Nanobody substitutions against a Nakamurella YCII-related protein

A valine flanked by glutamines stood out on the helical surface chosen as the binding site on this target, a YCII-related domain-containing protein from Nakamurella. The binder was a 117-residue nanobody. Nothing was measured at the bench, and every structure and change in binding described here was a computer prediction.

Target sequence, possibly one domain of the protein: MPVFAVLYDYAKESDAGRDQHRPAHREFLGSLTGPVTALATGPWGDEPAGALIIVEGPSAGEVAAKLDDDPFQVQQLISARRIREWTQVKGPWA

Starting nanobody, numbered sequentially rather than by an antibody scheme: QVQLQESGGGLVQAGGSLRLSCKASGIIVSDYSMTWYRQAPGKERELVALIMRSGLIFTVDSVKGRFTISRDNVQNTVYLEMNNLKPEDTAVYYCNAVRTADRSKYWGQGTQVTVSS

In silico complex, binder last:
Amino acid sequence: MPVFAVLYDYAKESDAGRDQHRPAHREFLGSLTGPVTALATGPWGDEPAGALIIVEGPSAGEVAAKLDDDPFQVQQLISARRIREWTQVKGPWA
Amino acid sequence: QVQLQESGGGLVQAGGSLRLSCKASGIIVSDYSMTWYRQAPGKERELVALIMRSGLIFTVDSVKGRFTISRDNVQNTVYLEMNNLKPEDTAVYYCNAVRTADRSKYWGQGTQVTVSS
Repeated sequence: MPVFAVLYDYAKESDAGRDQHRPAHREFLGSLTGPVTALATGPWGDEPAGALIIVEGPSAGEVAAKLDDDPFQVQQLISARRIREWTQVKGPWA
Repeated sequence: QVQLQESGGGLVQAGGSLRLSCKASGIIVSDYSMTWYRQAPGKERELVALIMRSGLIFTVDSVKGRFTISRDNVQNTVYLEMNNLKPEDTAVYYCNAVRTADRSKYWGQGTQVTVSS
């Protein structure tokens, strides 16, 4: 099944909103257990603020449709979202 | 015309219970992420509980075990059942509906909950 890298850019001045909604966001990501499955999630360690999510799913479109329900997306805390199919050469999901 | 109408608020003694309703018209609640927020005077609006389109529920720790969000698709209504109420639960409670696909966002006018000691 294809794997996708999802890159979030967080909206300017979204820190407080993301703090409030982070538990719901994490619950949502944990609920992704198929056919769209969250394999890894984490924020960037540097600026600009954002996150990487590694997702398995049938297609980019189905991944996008599922991620539309992310509390961070719903609350407009994400200014940009990019979804790119990714081929793991080395790693825990190969 | 979209309208979210909260009801069920009022004055209640500590330890008591209330059930808030958010009746929707002009939208179908199951197409939306439905959220209860609350705002006490002089404080920022805070998340209380939400129900996603999928039916997945989240409730903040401060009210977990005491408050329950639910959705009735036949009545087109979202509920917040509040048990073991405490004075710190005193606030105006707002219903919110958001859909990412078209970026629509709706708010109700709020219902006052007052918990006396």

The nanobody's CDR loops met that valine, target V74, along with nearby D68, D69, P71 and Q73 and a helical stretch from P23 to S31. Its framework residues Y37 and L47 made hydrogen bonds, Y37 to target H21 and Q75, and L47 through its backbone to target Q20. Each mutant was made from, and compared with, the working design, meaning the best sequence so far.

The first mutant was S33V/R53F. In CDR1, S33 had packed on target V74, while R53 in CDR2 had formed a salt bridge with target D69. Predicted binding was much weaker, and no reliable bound structure emerged. Phenylalanine cannot pair with a carboxylate, so losing the salt bridge was a plausible cause, although the valine was not tested separately.

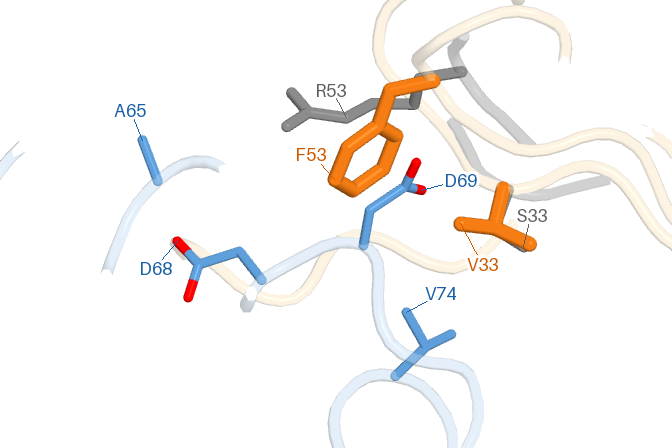
R53F and S33V are shown with target A65, D68, D69 and V74, with old side chains in gray, new ones in orange and target residues in blue. Throughout, dashed lines are the polar contacts of just the one model drawn; the description keeps to bonds found in a majority of the models.

M52W/T100Q changed CDR2 and CDR3. M52 had rested on target F28 and P71, and T100 had packed on target D68 and Q73 while hydrogen bonding to the D68 backbone. This mutant was expected to be a far weaker binder. Its placement was too uncertain to give contacts, but both replacements were larger and may have crowded their sites.

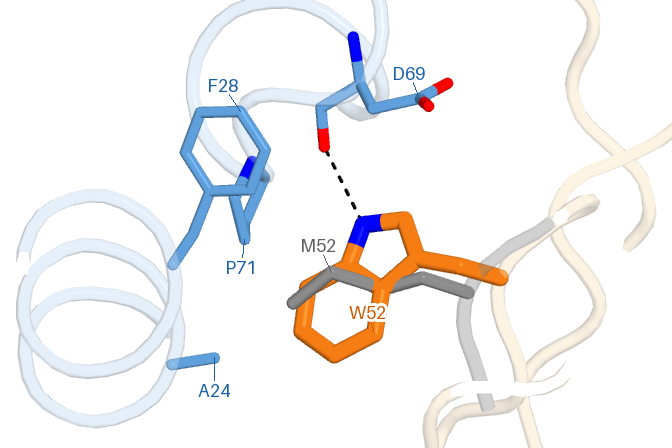
M52W is shown with target A24, F28, D69 and P71.

N96Y/T100Q paired the same replacement of the D68-bonded threonine with a change at CDR3 residue N96, which had only grazed target Q75. Predicted binding was again much weaker. Q100 still packed on target D68 and Q73, but its hydrogen bond went to Q73, and Y96 added little. Nanobody S33 left target V74, while L47 gained packing on target H21. Glutamine was perhaps too long to reproduce threonine's bond to the backbone.

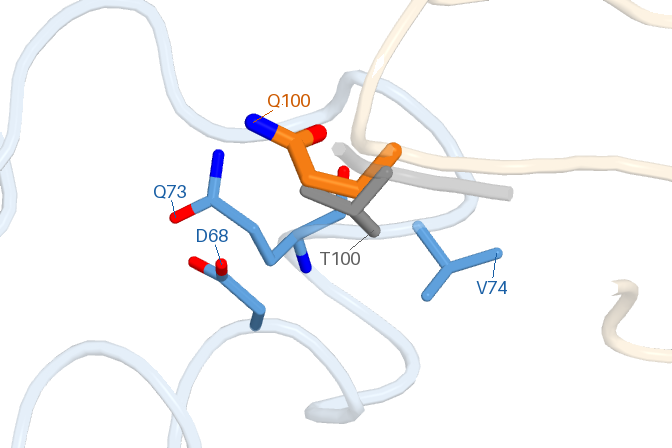
T100Q is shown with target D68, Q73 and V74.

In F58I/R103G, the replaced residues were F58 of CDR2, which had lain against target P23 and A24, and R103 of CDR3, which had brushed target Q76. The result was expected to be a much weaker binder. No dependable complex was obtained, leaving it unclear whether the smaller side chain at 58 or the flexible glycine mattered more.

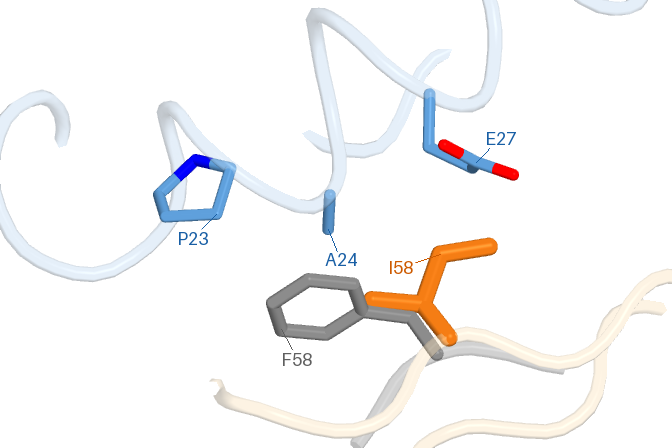
F58I is shown with target P23, A24 and E27.

L56S/F58L altered neighbors in CDR2: L56 had packed on target F28 and S31, and F58 on target P23 and A24. Predicted binding was far weaker, with no convincing placement of the nanobody. Shrinking both side chains together may have removed too much nonpolar cover from this helix.

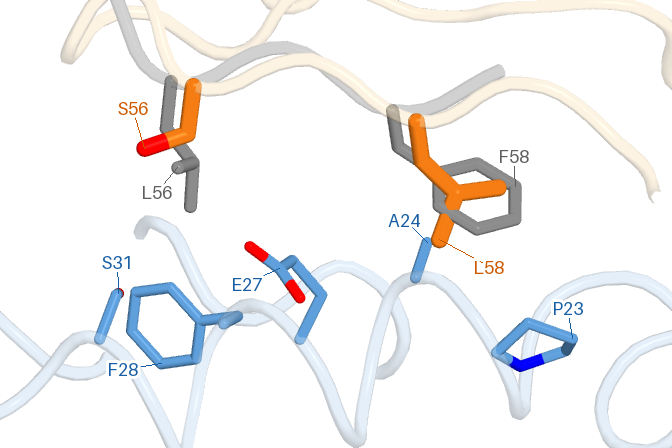
F58L and L56S are shown with target P23, A24, E27, F28 and S31.

F58L/T100S trimmed the phenylalanine on target P23 and A24 and the threonine on target D68 and Q73. It was expected to be a weaker binder. L58 kept the same partners, and S100 kept the bond to the D68 backbone, though its packing shifted to Q73 and V74. Nanobody L47 and M52 gained packing on target H21 and A24 respectively, but S33 left target V74, and the framework bonds to target Q20 and Q75 disappeared. The hydroxyl apparently preserved the local bond without preserving the wider fit.

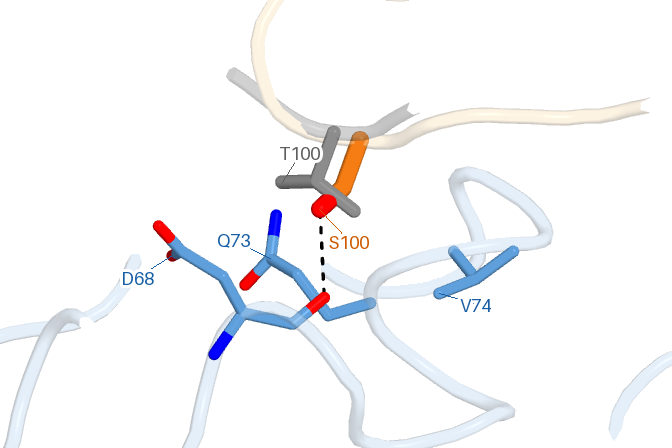
T100S is shown with target D68, Q73 and V74.

F58I/T100Q revisited those positions, with isoleucine replacing the ring over target P23 and A24, and glutamine the threonine beside target D68. Predicted binding was much weaker, and the complex could not be modelled with confidence. Each substitution had already appeared in a poorly performing pair, so the blame could not be divided.

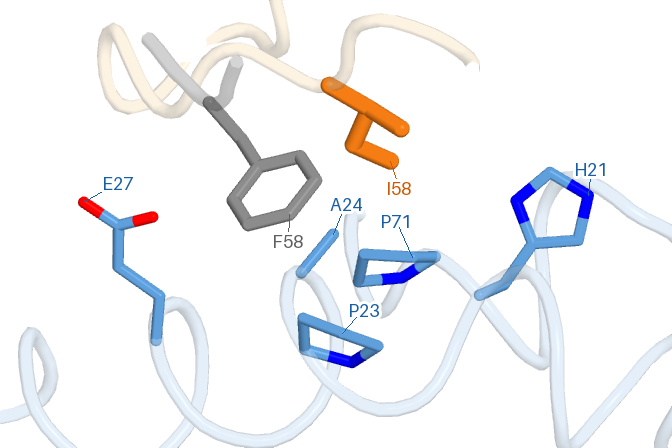
F58I is shown with target H21, P23, A24, E27 and P71.

T100N/R103L lay wholly in CDR3, where T100 had bonded to the target D68 backbone and R103 had lightly touched target Q76. The mutant was expected to be a far weaker binder. N100 hydrogen bonded to target D68 and Q73, the L103 backbone bonded to target Q76, and the bond to target Q20 passed from nanobody L47 to R45. New hydrogen bonds evidently did not compensate, possibly because threonine's packing on D68 and its particular backbone bond were gone.

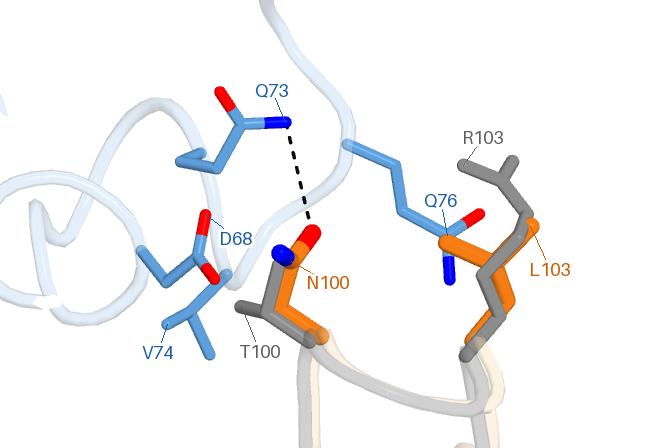
T100N and R103L are shown with target D68, Q73, V74 and Q76.

M52Y/N96Q replaced the methionine on target F28 and P71 and the asparagine at the edge of target Q75. Predicted binding was much weaker, and no trustworthy structure resulted. As with tryptophan, a rigid ring at 52 may have fitted badly where a flexible chain had lain, though N96Q could also have contributed.

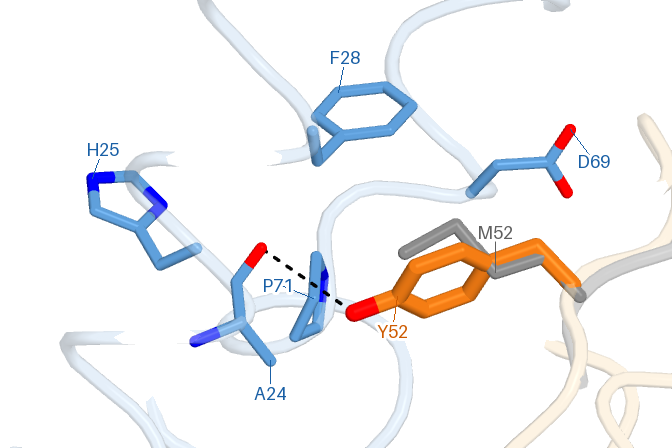
M52Y is shown with target A24, H25, F28, D69 and P71.

L50Y/K105N involved marginal contacts, those of CDR2 residue L50 with target A24 and of CDR3 residue K105 with target Q75 and Q76. For this pair, predicted binding was weaker. Y50 packed on target A24 and P71, N105 only skimmed Q76, and nanobody L47 lost its bond to target Q20. The ring may have won its packing by nudging the framework out of place.

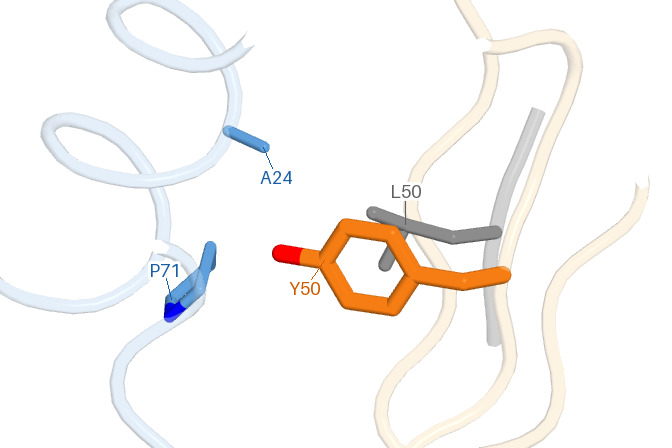
L50Y is shown with target A24 and P71.

S33L/R103K exchanged the serine on target V74 and the arginine that had brushed target Q76. It was expected to be a stronger binder and became the working design. L33 packed on V74, and the K103 backbone bonded to Q76. Nanobody L47 gained packing on target H21, although the framework bonds to target Q20 and Q75 were lost. Leucine probably offered the valine a better nonpolar partner than serine had, but the gain belonged to the pair.

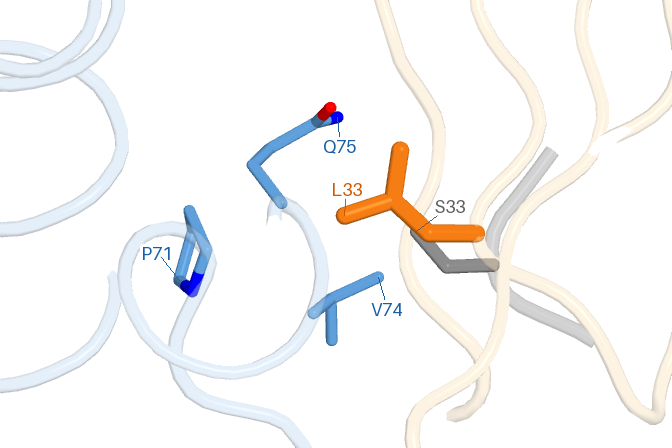
S33L is shown with target P71, V74 and Q75.

L33T/K103G changed both new residues, the leucine on target V74 and the lysine whose backbone had bonded to target Q76. Predicted binding was weaker. T33 still reached V74, but G103 lost the bond. The framework bonds to target Q20 and Q75 returned and nanobody R53 bonded to the target A65 backbone, while L47 and L56 lost packing on target H21 and E27 respectively. Reduced nonpolar contact and a looser CDR3 may have outweighed the added bonds.

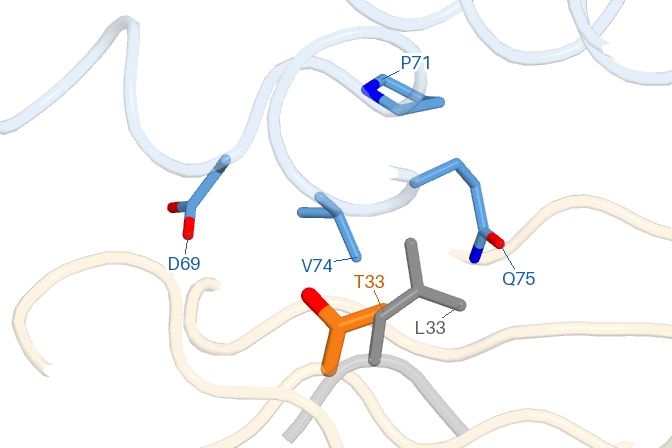
L33T is shown with target D69, P71, V74 and Q75.

L33M/V98I replaced CDR1 and CDR3 residues that had each packed on target V74. Predicted binding was stronger, and this mutant took over as the working design, retaining K103. Both new side chains kept V74, with M33 extending to target P71 and I98 to target Q75. Their extra reach probably covered more of the surface around the valine.

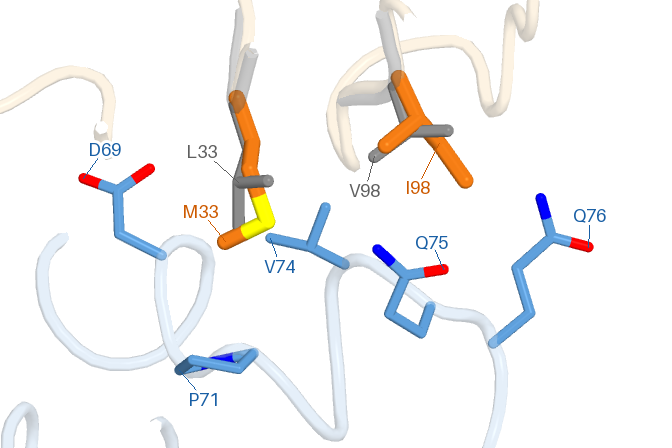
L33M and V98I are shown with target D69, P71, V74, Q75 and Q76.

I57T/T100A combined a change at CDR2 residue I57, which had no consistent target partner, with replacement of the threonine on target D68 and Q73. A much weaker binder was expected. T57 scarcely reached target E27, and A100 packed only on target V74. Alanine has no hydroxyl to bond to the D68 backbone, which made it the likelier cause.

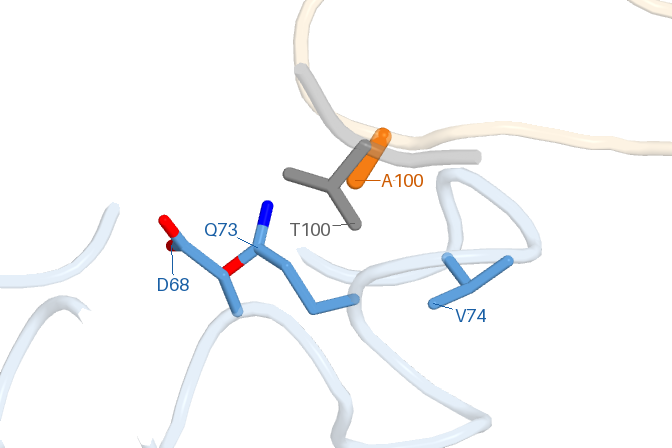
T100A is shown with target D68, Q73 and V74.

L50A/R53I changed CDR2, where L50 had grazed target H21 and A24, and R53 had held the salt bridge to target D69. Predicted binding was far weaker. A50 made no lasting contact, and I53 hardly met D69. Together with R53F, this suggested that the aspartate needed a positive partner, although neither substitution at 53 was made alone.

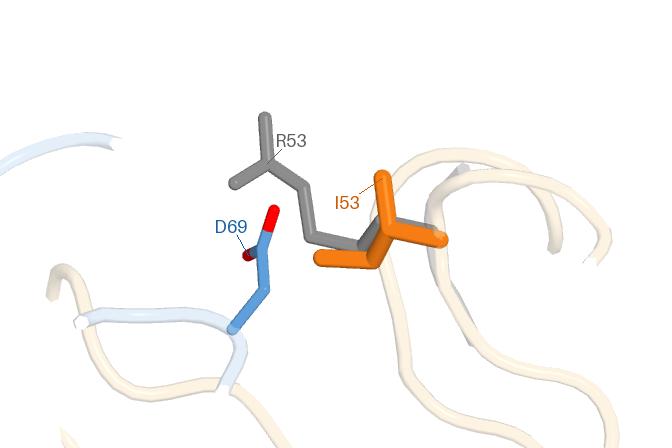
R53I is shown with target D69.

I98G/K105L removed the CDR3 side chain that had packed on target V74 and Q75 and replaced a lysine that by then had no regular contact. The mutant was expected to be a stronger binder, so it became the working design. G98 only brushed V74, but L105 packed on target Q75 and Q76. Nanobody M33 also reached Q75, and Y37 regained its bond to Q75 and packed on target H21. Nanobody R53 packed less on target D69 but kept the salt bridge. Since isoleucine at 98 had also been part of a gain, glycine was not necessarily better in itself; it may have made room for its neighbors.

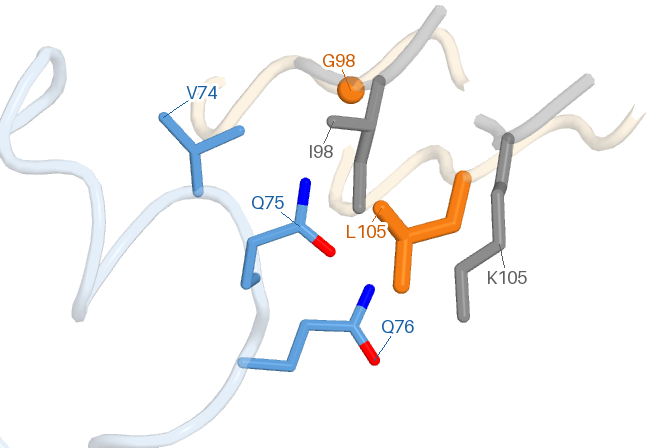
I98G and K105L are shown with target V74, Q75 and Q76.

F58V/S104L replaced the ring on target P23 and A24 and a CDR3 serine at the fringe of target Q76. Predicted binding was essentially unchanged, and the working design was kept. V58 packed on target A24 and E27, nanobody L50 and M52 gained packing on A24, and L104 stayed peripheral. Those neighbors may have compensated for the missing ring, which was dispensable at least in this background.

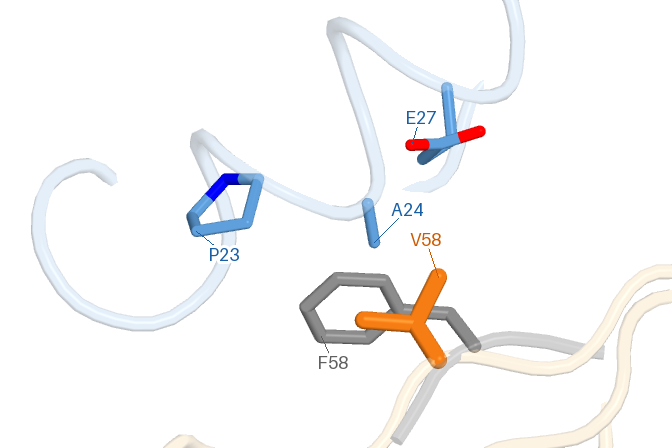
F58V is shown with target P23, A24 and E27.

M33Y/M52V replaced the methionine on target P71, V74 and Q75 and the one on target F28 and P71. This mutant was expected to be a much weaker binder. Y33 kept P71 and V74 but lost Q75, while V52 left both former partners and only skimmed target D69. Valine was probably too short to span that patch, and the tyrosine may have added to the cost.

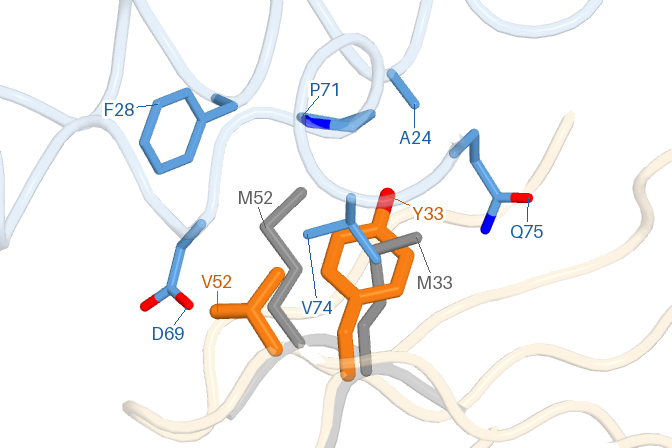
M33Y and M52V are shown with target A24, F28, D69, P71, V74 and Q75.

The best design overall carried S33M/V98G/R103K/K105L. Its predicted binding was much stronger than that of the starting nanobody, and its interface was modelled with confidence.

Best design: QVQLQESGGGLVQAGGSLRLSCKASGIIVSDYMMTWYRQAPGKERELVALIMRSGLIFTVDSVKGRFTISRDNVQNTVYLEMNNLKPEDTAVYYCNAGRTADKSLYWGQGTQVTVSS

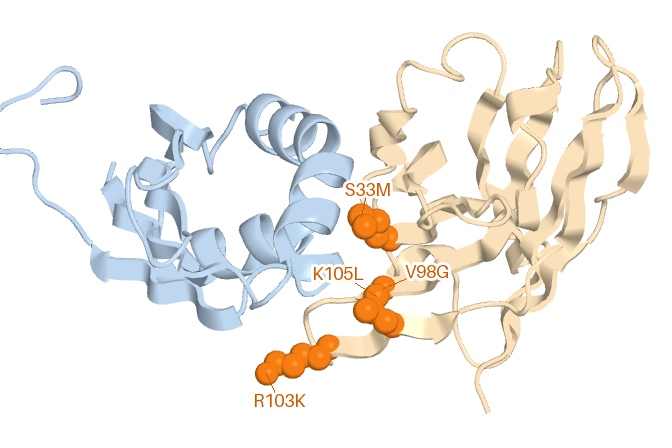
The whole final complex is shown with the target in pale blue, the nanobody in pale orange and the side chains that differ from the start as orange spheres.

The predictions favored long, flexible nonpolar side chains over the target's hydrophobic spots: methionine at nanobody position 33 for target P71, V74 and Q75, and methionine at 52 for target F28 and P71. Leucine at 105 covered target Q75 and Q76 when paired with glycine at 98. Nanobody L56 and F58 lay along the target helix at E27 and at P23 and A24, with valine tolerated at 58 in the improved background.

Among polar contacts, the predictions favored arginine at nanobody position 53 for target D69, threonine at 100 for the target D68 backbone, and lysine at 103, whose backbone met target Q76. Nanobody Y37 bonded to target H21 and Q75, N96 to Q75, and the R45 and L47 backbones to target Q20, though some of these bonds came and went without tracking the outcome. Because substitutions always came in pairs, these preferences remained inferences. The changes to avoid, on the predicted evidence, were rings or a short side chain at 52, nonpolar residues at 53, glycine at 103 and any of the tested replacements for T100.